# Reading the interface between a minibinder and a GrpB family protein

The target, a bacterial GrpB family protein: MQSHSNPPRKSDEDLQKVTVGERKPHNAPVTLLEYDPEWPNQFDREATRIRSVLGNKALQLEHVGSTSVPGLCAKPIIDILLVVNDSADETTYVPDLEKAGYTLRIREPEWFEHRLFKGPDTDINLHVFSEGASEVNRMLRFRDWLRSNNADRDKYASVKRHLAQRQWRHVQHYADAKSAIVQEIMERANSVE

The starting minibinder, 86 residues long: QPERRRLTPEEEAVVREVADALGFEFQPGPTITSEDGRFQLEFFIIDIDGDLFEVEAEIASPSDADIREAAAAMLEKFLEALRRRY

Backbone model:
């Protein structure tokens, strides 16, 4: 057997050739910014708003995700971790958040009873979990590790820049690359503990 | 020889329902490609952060049940990856 070429992969051009009718994929590059020291201030303002409407129902409120790690490039989207007594008991907190302008967008009963709200604009992801959910500890450990480990922070940034430059984004490739680097980092973070 | 078609409105509603339930914005124009008795479902979604992704999934048949199962399996795997970015 002497055939040695890989089968052609789909490119933006190939997809346009095979697209029929009204199918028009959006190919805009992902916005990835260098770390902005204003991001903690944006978190603080949102945290103040959330505490003002929830009071003692907000058992824990943390800046998480890439915008919480100084020196790490990120989408300019503030991820916020809110811990309540029971996230499945939506009547205790959802109406208050909605009156403050947050919109419930994701409900995941099968995954820690997770809820995700968007802020009054699109720059906020508010994640809600119950007290005691192990994912809370995982999110905080990932953040804290990247805050203190320059090598893994830089490695994560490199992967993110590579993924952001692809004009054509495929779910499987993105999922595989992202899961691999995060798993590798978490294995190191957990082995030092 | 590969044959490509748009999903019917009923088939599209199945994919939209799965995408909406998982928090993705469904994009119009999904297709099924068939070749030699094999089927591939292709569609696009926008995630919670506004990023566009293509989904490709093999399906056993173009039945509503098989479309639902394949779309859900691929999007749930994608959700797992998103859950890790924080």

The target site combines a loop and helix running from Trp168 to Val182 with strands bearing Ile106, Glu108 and Asn125. Basic residues, including Lys75, Arg138 and Lys178, lie among its hydrophobic patches. The binder meets it mainly with strands 3 and 4, the loop between them, helix 2 and the C-terminal tail.

All complexes here are computer models, so both contacts and outcomes are predicted rather than measured. Each variant carries one binder mutation and is compared with the parent, the best design so far.

## 1. Glutamate in place of Tyr86

With glutamate in place of Tyr86, predicted binding is reduced. The tyrosine ends the binder's tail and rests against target Met139. A charged side chain may suit that greasy neighbor poorly, but the variant cannot be placed reliably on the target, so the reason is uncertain. The parent stands.

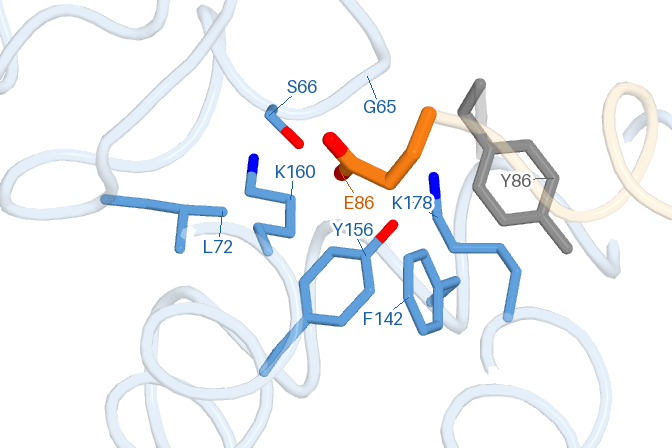
Glutamate (orange) in place of Tyr86 (gray), overlaid on the parent's pose, with target residues including Phe142, Tyr156 and Lys178 in blue. The close-ups each come from a single predicted structure, whose polar contacts are dashed; a bond that most other predictions lack is treated as absent in the text.

## 2. Leucine in place of Arg84

Leucine in place of Arg84 is predicted to boost binding. The arginine, in helix 2, lies against target Ser179 and Val182 but brings its positive charge near target Arg138. Leucine keeps both packing contacts, so the gain probably comes from removing the repulsion. This variant becomes the parent.

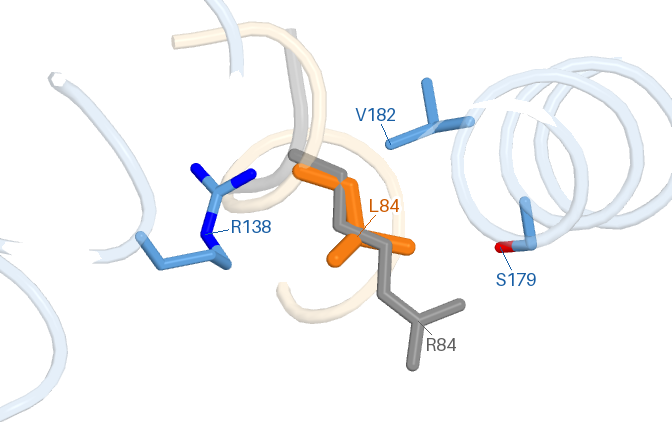
Leucine in place of Arg84, with target Arg138, Ser179 and Val182.

## 3. Phenylalanine in place of Asp49

The variant with phenylalanine in place of Asp49 ranks lower. This loop aspartate forms a salt bridge with target Lys75, hydrogen-bonds to Asn125 and touches Ile77. The ring retains only the Ile77 contact, and the binder shifts. Hydrophobic bulk apparently cannot replace the polar pairings, and Asp49 stays.

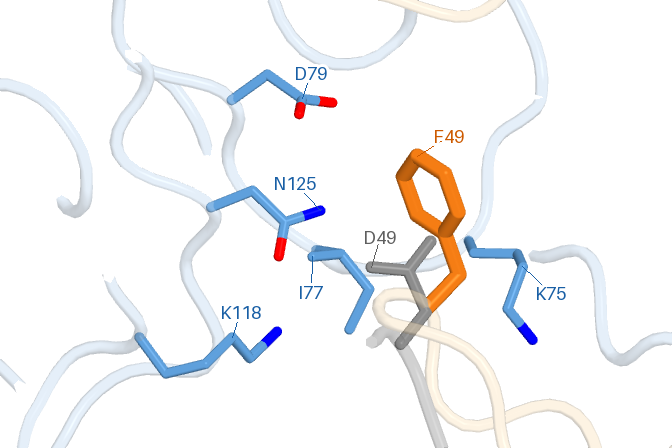
Phenylalanine in place of Asp49, with target Lys75, Ile77 and Asn125.

## 4. Serine in place of Arg83

Serine in place of Arg83 sharply reduces predicted binding. From helix 2, arginine makes a salt bridge with target Glu108 and leans on Trp111. Serine, short and uncharged, holds no lasting contact, and the binder moves, separating its Phe78 from target Tyr174. Arg83 seems to anchor the helix and is retained.

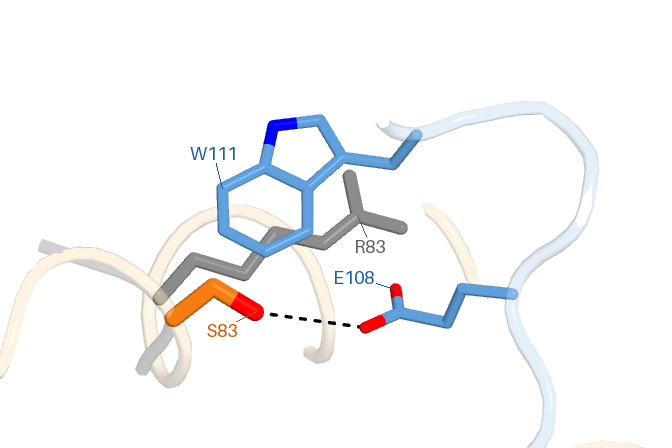
Serine in place of Arg83, with target Glu108 and Trp111.

## 5. Tyrosine in place of Phe78

Predicted binding is essentially unchanged with tyrosine in place of Phe78. Either ring on helix 2 sits against target Val171 and Tyr174. Tyrosine also reaches target Ala175, while binder Met74 loses touch with Val171. The hydroxyl appears tolerated without net benefit, so it is not carried forward.

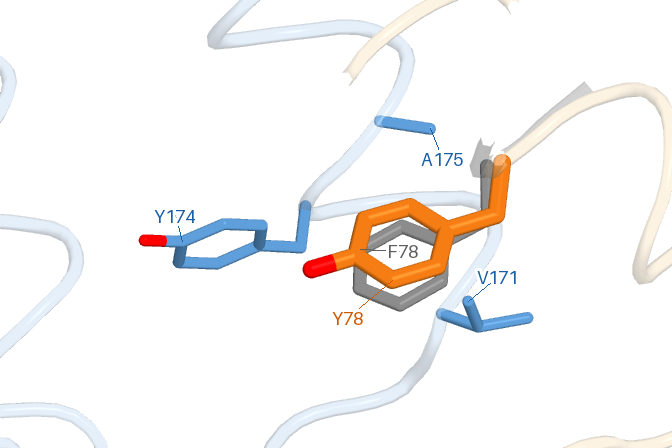
Tyrosine in place of Phe78, with target Val171, Tyr174 and Ala175.

## 6. Threonine in place of Tyr86

Threonine in place of Tyr86 ranks about level with the parent, which is kept. In this parent the tyrosine contacts target Asp79, His127 and Met139, whereas threonine only grazes these and their neighbors. The ring thus seems dispensable, suggesting that glutamate's earlier cost came from its charge.

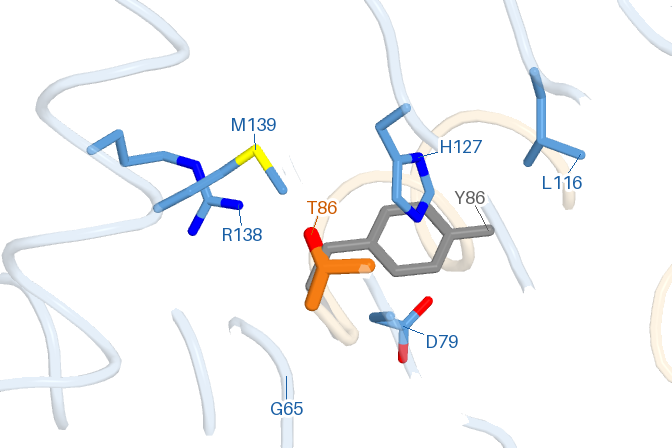
Threonine in place of Tyr86, with target Asp79, His127 and Met139.

## 7. Methionine in place of Val55

Methionine in place of Val55 is predicted to diminish binding. Both side chains reach target Val171 from strand 4, but with methionine the binder shifts, and its Asp51, Phe53 and Glu54 lose packing against target Val30, Arg169 and His170, respectively. The longer chain may push the strand out of position. Valine stays.

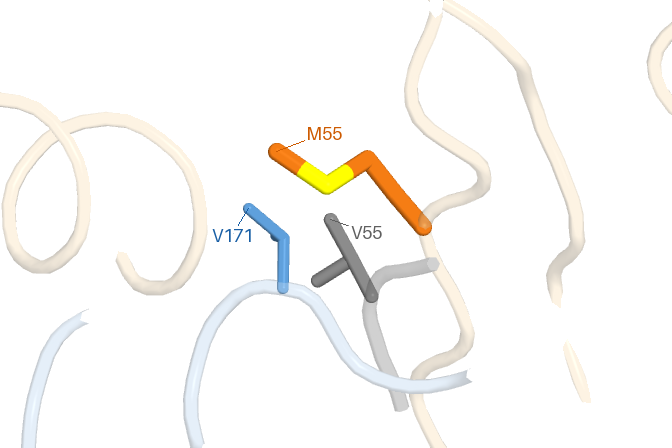
Methionine in place of Val55, with target Val171.

## 8. Valine in place of Arg83

With valine in place of Arg83, the design ranks lower and is set aside. The contacts with target Glu108 and Trp111 disappear, valine finds no stable partner, and the pose changes. The penalty is milder than serine's, but a short hydrophobic group seems to lack the reach and polarity needed.

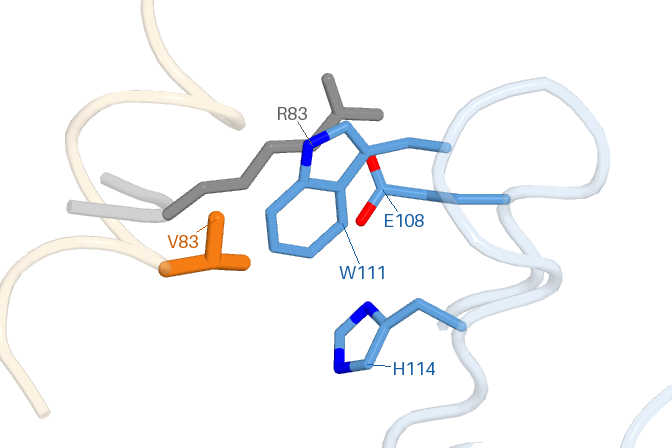
Valine in place of Arg83, with target Glu108, Trp111 and His114.

## 9. Tyrosine in place of Val55

Predicted binding is greatly reduced by tyrosine in place of Val55. Valine fits against target Val171, while the variant yields no trustworthy arrangement from which to read contacts. Taken with methionine, this suggests limited room, with a cost that grows with bulk. The parent keeps valine.

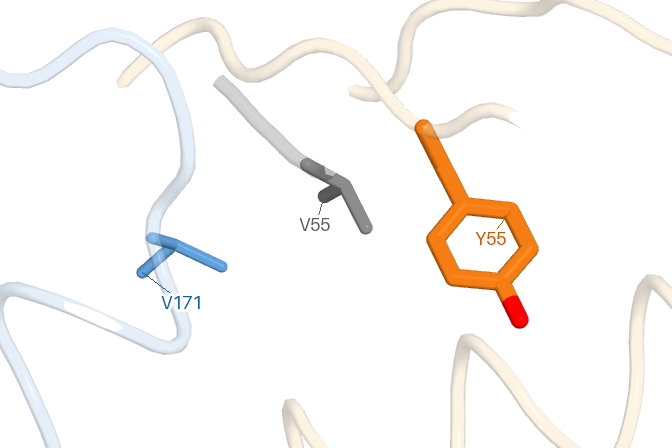
Tyrosine in place of Val55, with target Val171.

## 10. Glycine in place of Arg85

Glycine in place of Arg85 improves predicted binding. The tail arginine sits near target Lys75, another positive charge. Glycine merely brushes target Phe142, Tyr156, Lys178 and Val182, while binder Tyr86 gains contact with target Trp111. Relief of repulsion is the likely cause, perhaps helped by a more flexible backbone. Gly85 joins Leu84 in the parent.

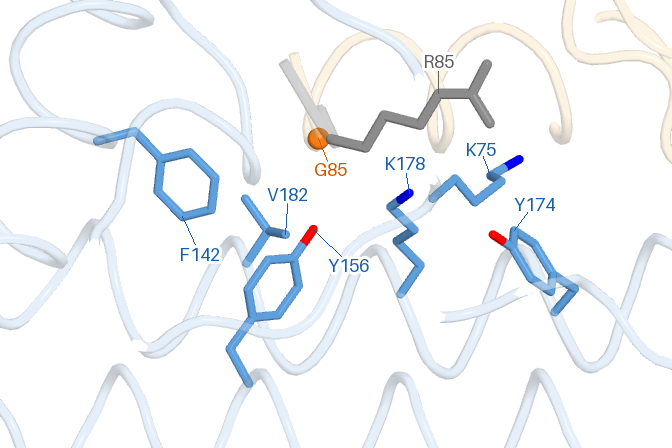
Glycine in place of Arg85, with target Lys75, Phe142, Tyr156 and Lys178.

## 11. Serine in place of Arg83, with Gly85 present

In the new parent, serine in place of Arg83 again ranks far lower. Serine touches target Trp111 this time, but the salt bridge to Glu108 is gone and the binder is displaced. The altered tail apparently cannot make up for that polar link, so arginine remains.

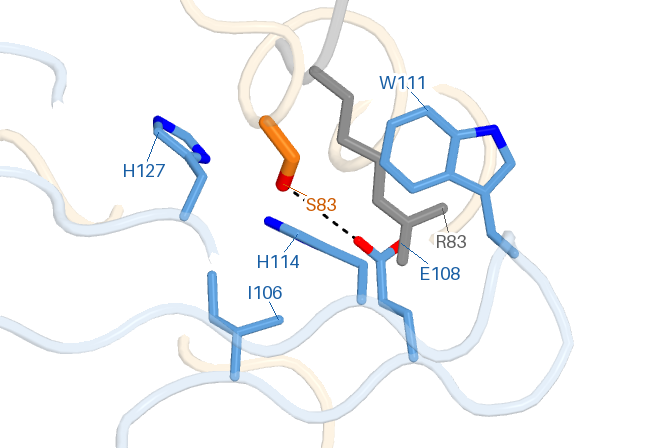
Serine in place of Arg83, with the parent overlaid on the variant's pose beside target Glu108 and Trp111.

## 12. Leucine in place of Phe78

The variant with leucine in place of Phe78 ranks higher and becomes the parent. Leucine keeps the ring's partners, target Val171 and Tyr174, but the binder settles differently. Its Leu52 gains packing against target Trp168 and a backbone hydrogen bond with Arg169, and its Glu54 hydrogen-bonds to Trp168. Some contacts lapse, including that of binder Val55 with target Val171. The smaller side chain may let strand 4 pair better with the target loop.

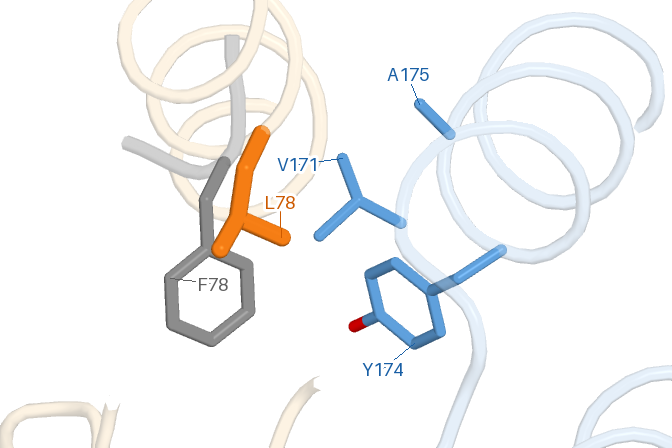
Leucine in place of Phe78, with target Val171, Tyr174 and Ala175.

## 13. Aspartate in place of Gly29

Aspartate in place of Gly29 leaves predicted binding about the same. Although the pose moves, neither residue at this loop position engages the target consistently, which probably explains the indifference. The mutation is not kept.

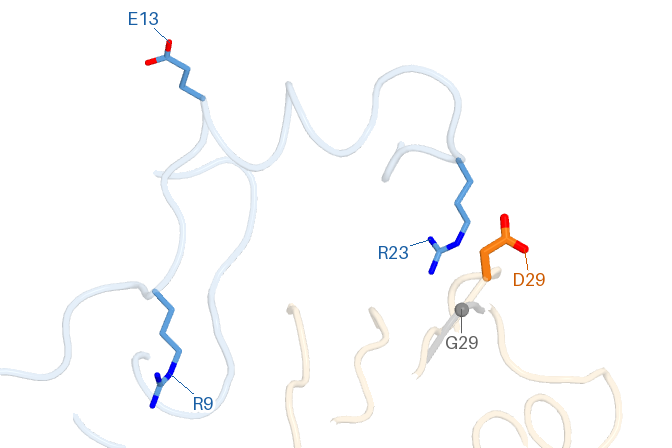
Aspartate in place of Gly29, with target Arg9, Glu13 and Arg23.

## 14. Glutamine in place of Arg6

With glutamine in place of Arg6, predicted binding is effectively unchanged. The arginine on strand 1 has no regular partner, while glutamine meets target Val20 in a shifted pose. That peripheral contact seems to add little, and the parent stands.

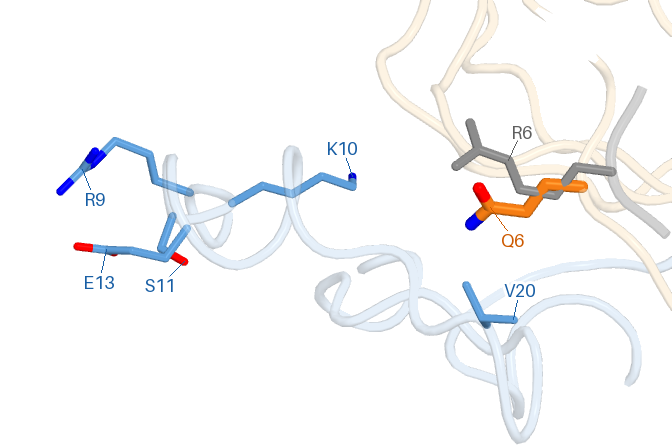
Glutamine in place of Arg6, with target Lys10, Glu13 and Val20.

## 15. Leucine in place of Phe44

Leucine in place of Phe44 is predicted to diminish binding. The strand 3 phenylalanine lies against target Trp168, whereas leucine only skims target Leu15. The binder moves, and its Glu54 loses the hydrogen bond to Trp168. A broad aromatic surface probably supports the tryptophan better, and Phe44 is retained.

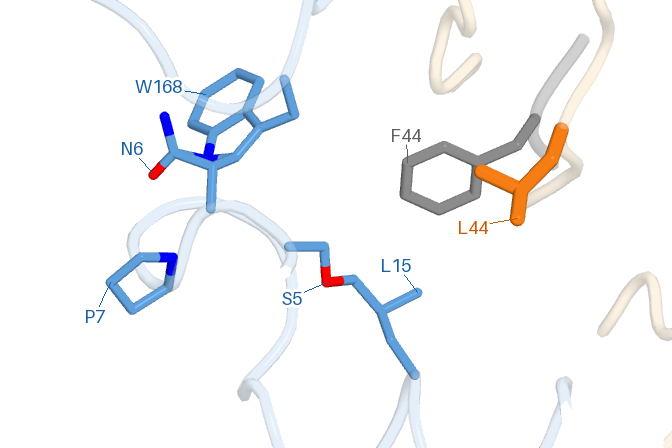
Leucine in place of Phe44, with target Leu15 and Trp168.

## 16. Aspartate in place of Phe53

Aspartate in place of Phe53 ranks far lower. The strand 4 ring nestles against target Arg169, Val171 and Tyr174. Aspartate trades this packing for a salt bridge with Arg169, and in the altered pose binder Leu84 and Gly85 lose backbone hydrogen bonds to the target. One charge pair seems a poor exchange for covering a hydrophobic patch. Phenylalanine stays.

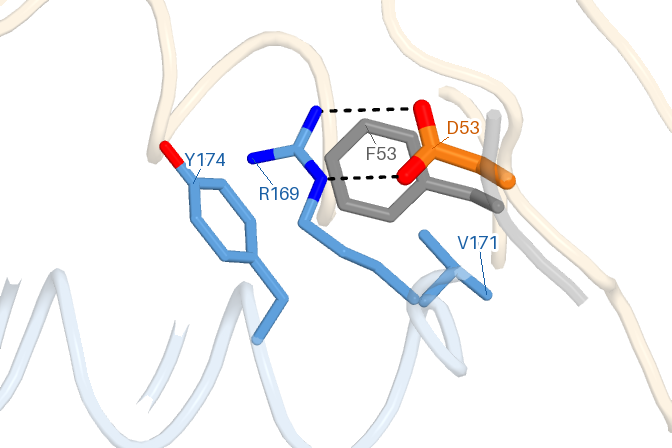
Aspartate in place of Phe53, with target Arg169, Val171 and Tyr174.

## 17. Histidine in place of Arg83

Predicted binding holds roughly steady with histidine in place of Arg83. Despite a shift in pose, histidine preserves the packing against target Trp111 and the backbone hydrogen bond to Arg138, and replaces the Glu108 salt bridge with a hydrogen bond. Set beside serine and valine, this suggests that engaging both Glu108 and Trp111 matters more than a full charge. The parent keeps arginine.

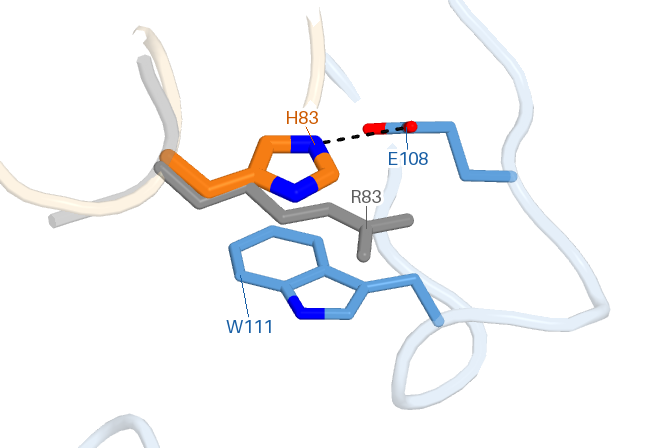
Histidine in place of Arg83, with target Glu108 and Trp111.

## What this target wants from a binder

The best design is variant 12, which carries Leu78, Leu84 and Gly85. It ranks far above the start, and its interface is modelled with confidence.

Its sequence: QPERRRLTPEEEAVVREVADALGFEFQPGPTITSEDGRFQLEFFIIDIDGDLFEVEAEIASPSDADIREAAAAMLEKLLEALRLGY

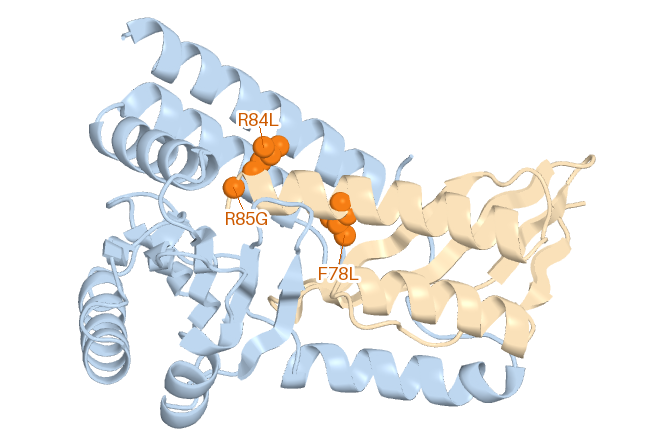
The final complex, with the target pale blue, the binder pale orange and the side chains that differ from the start as orange spheres.

The predictions favor hydrophobic cover for target Val171 and Tyr174, supplied by binder Phe53 and by leucine rather than an aromatic ring at position 78. Against target Trp168 the preference reverses, with phenylalanine ahead of leucine at binder position 44. They also favor two polar anchors on the binder: Asp49 for target Lys75 and Asn125, and arginine or histidine at 83 for target Glu108 and Trp111.

Binder positions 84 and 85 rank higher with leucine and glycine than with arginines facing the target's positive charges. Positions 6 and 29 tolerate the mutations tried, and 86 accepts tyrosine or threonine. The predictions argue against extra bulk at 55, phenylalanine at 49, short side chains at 83, and acidic residues at 53 or 86.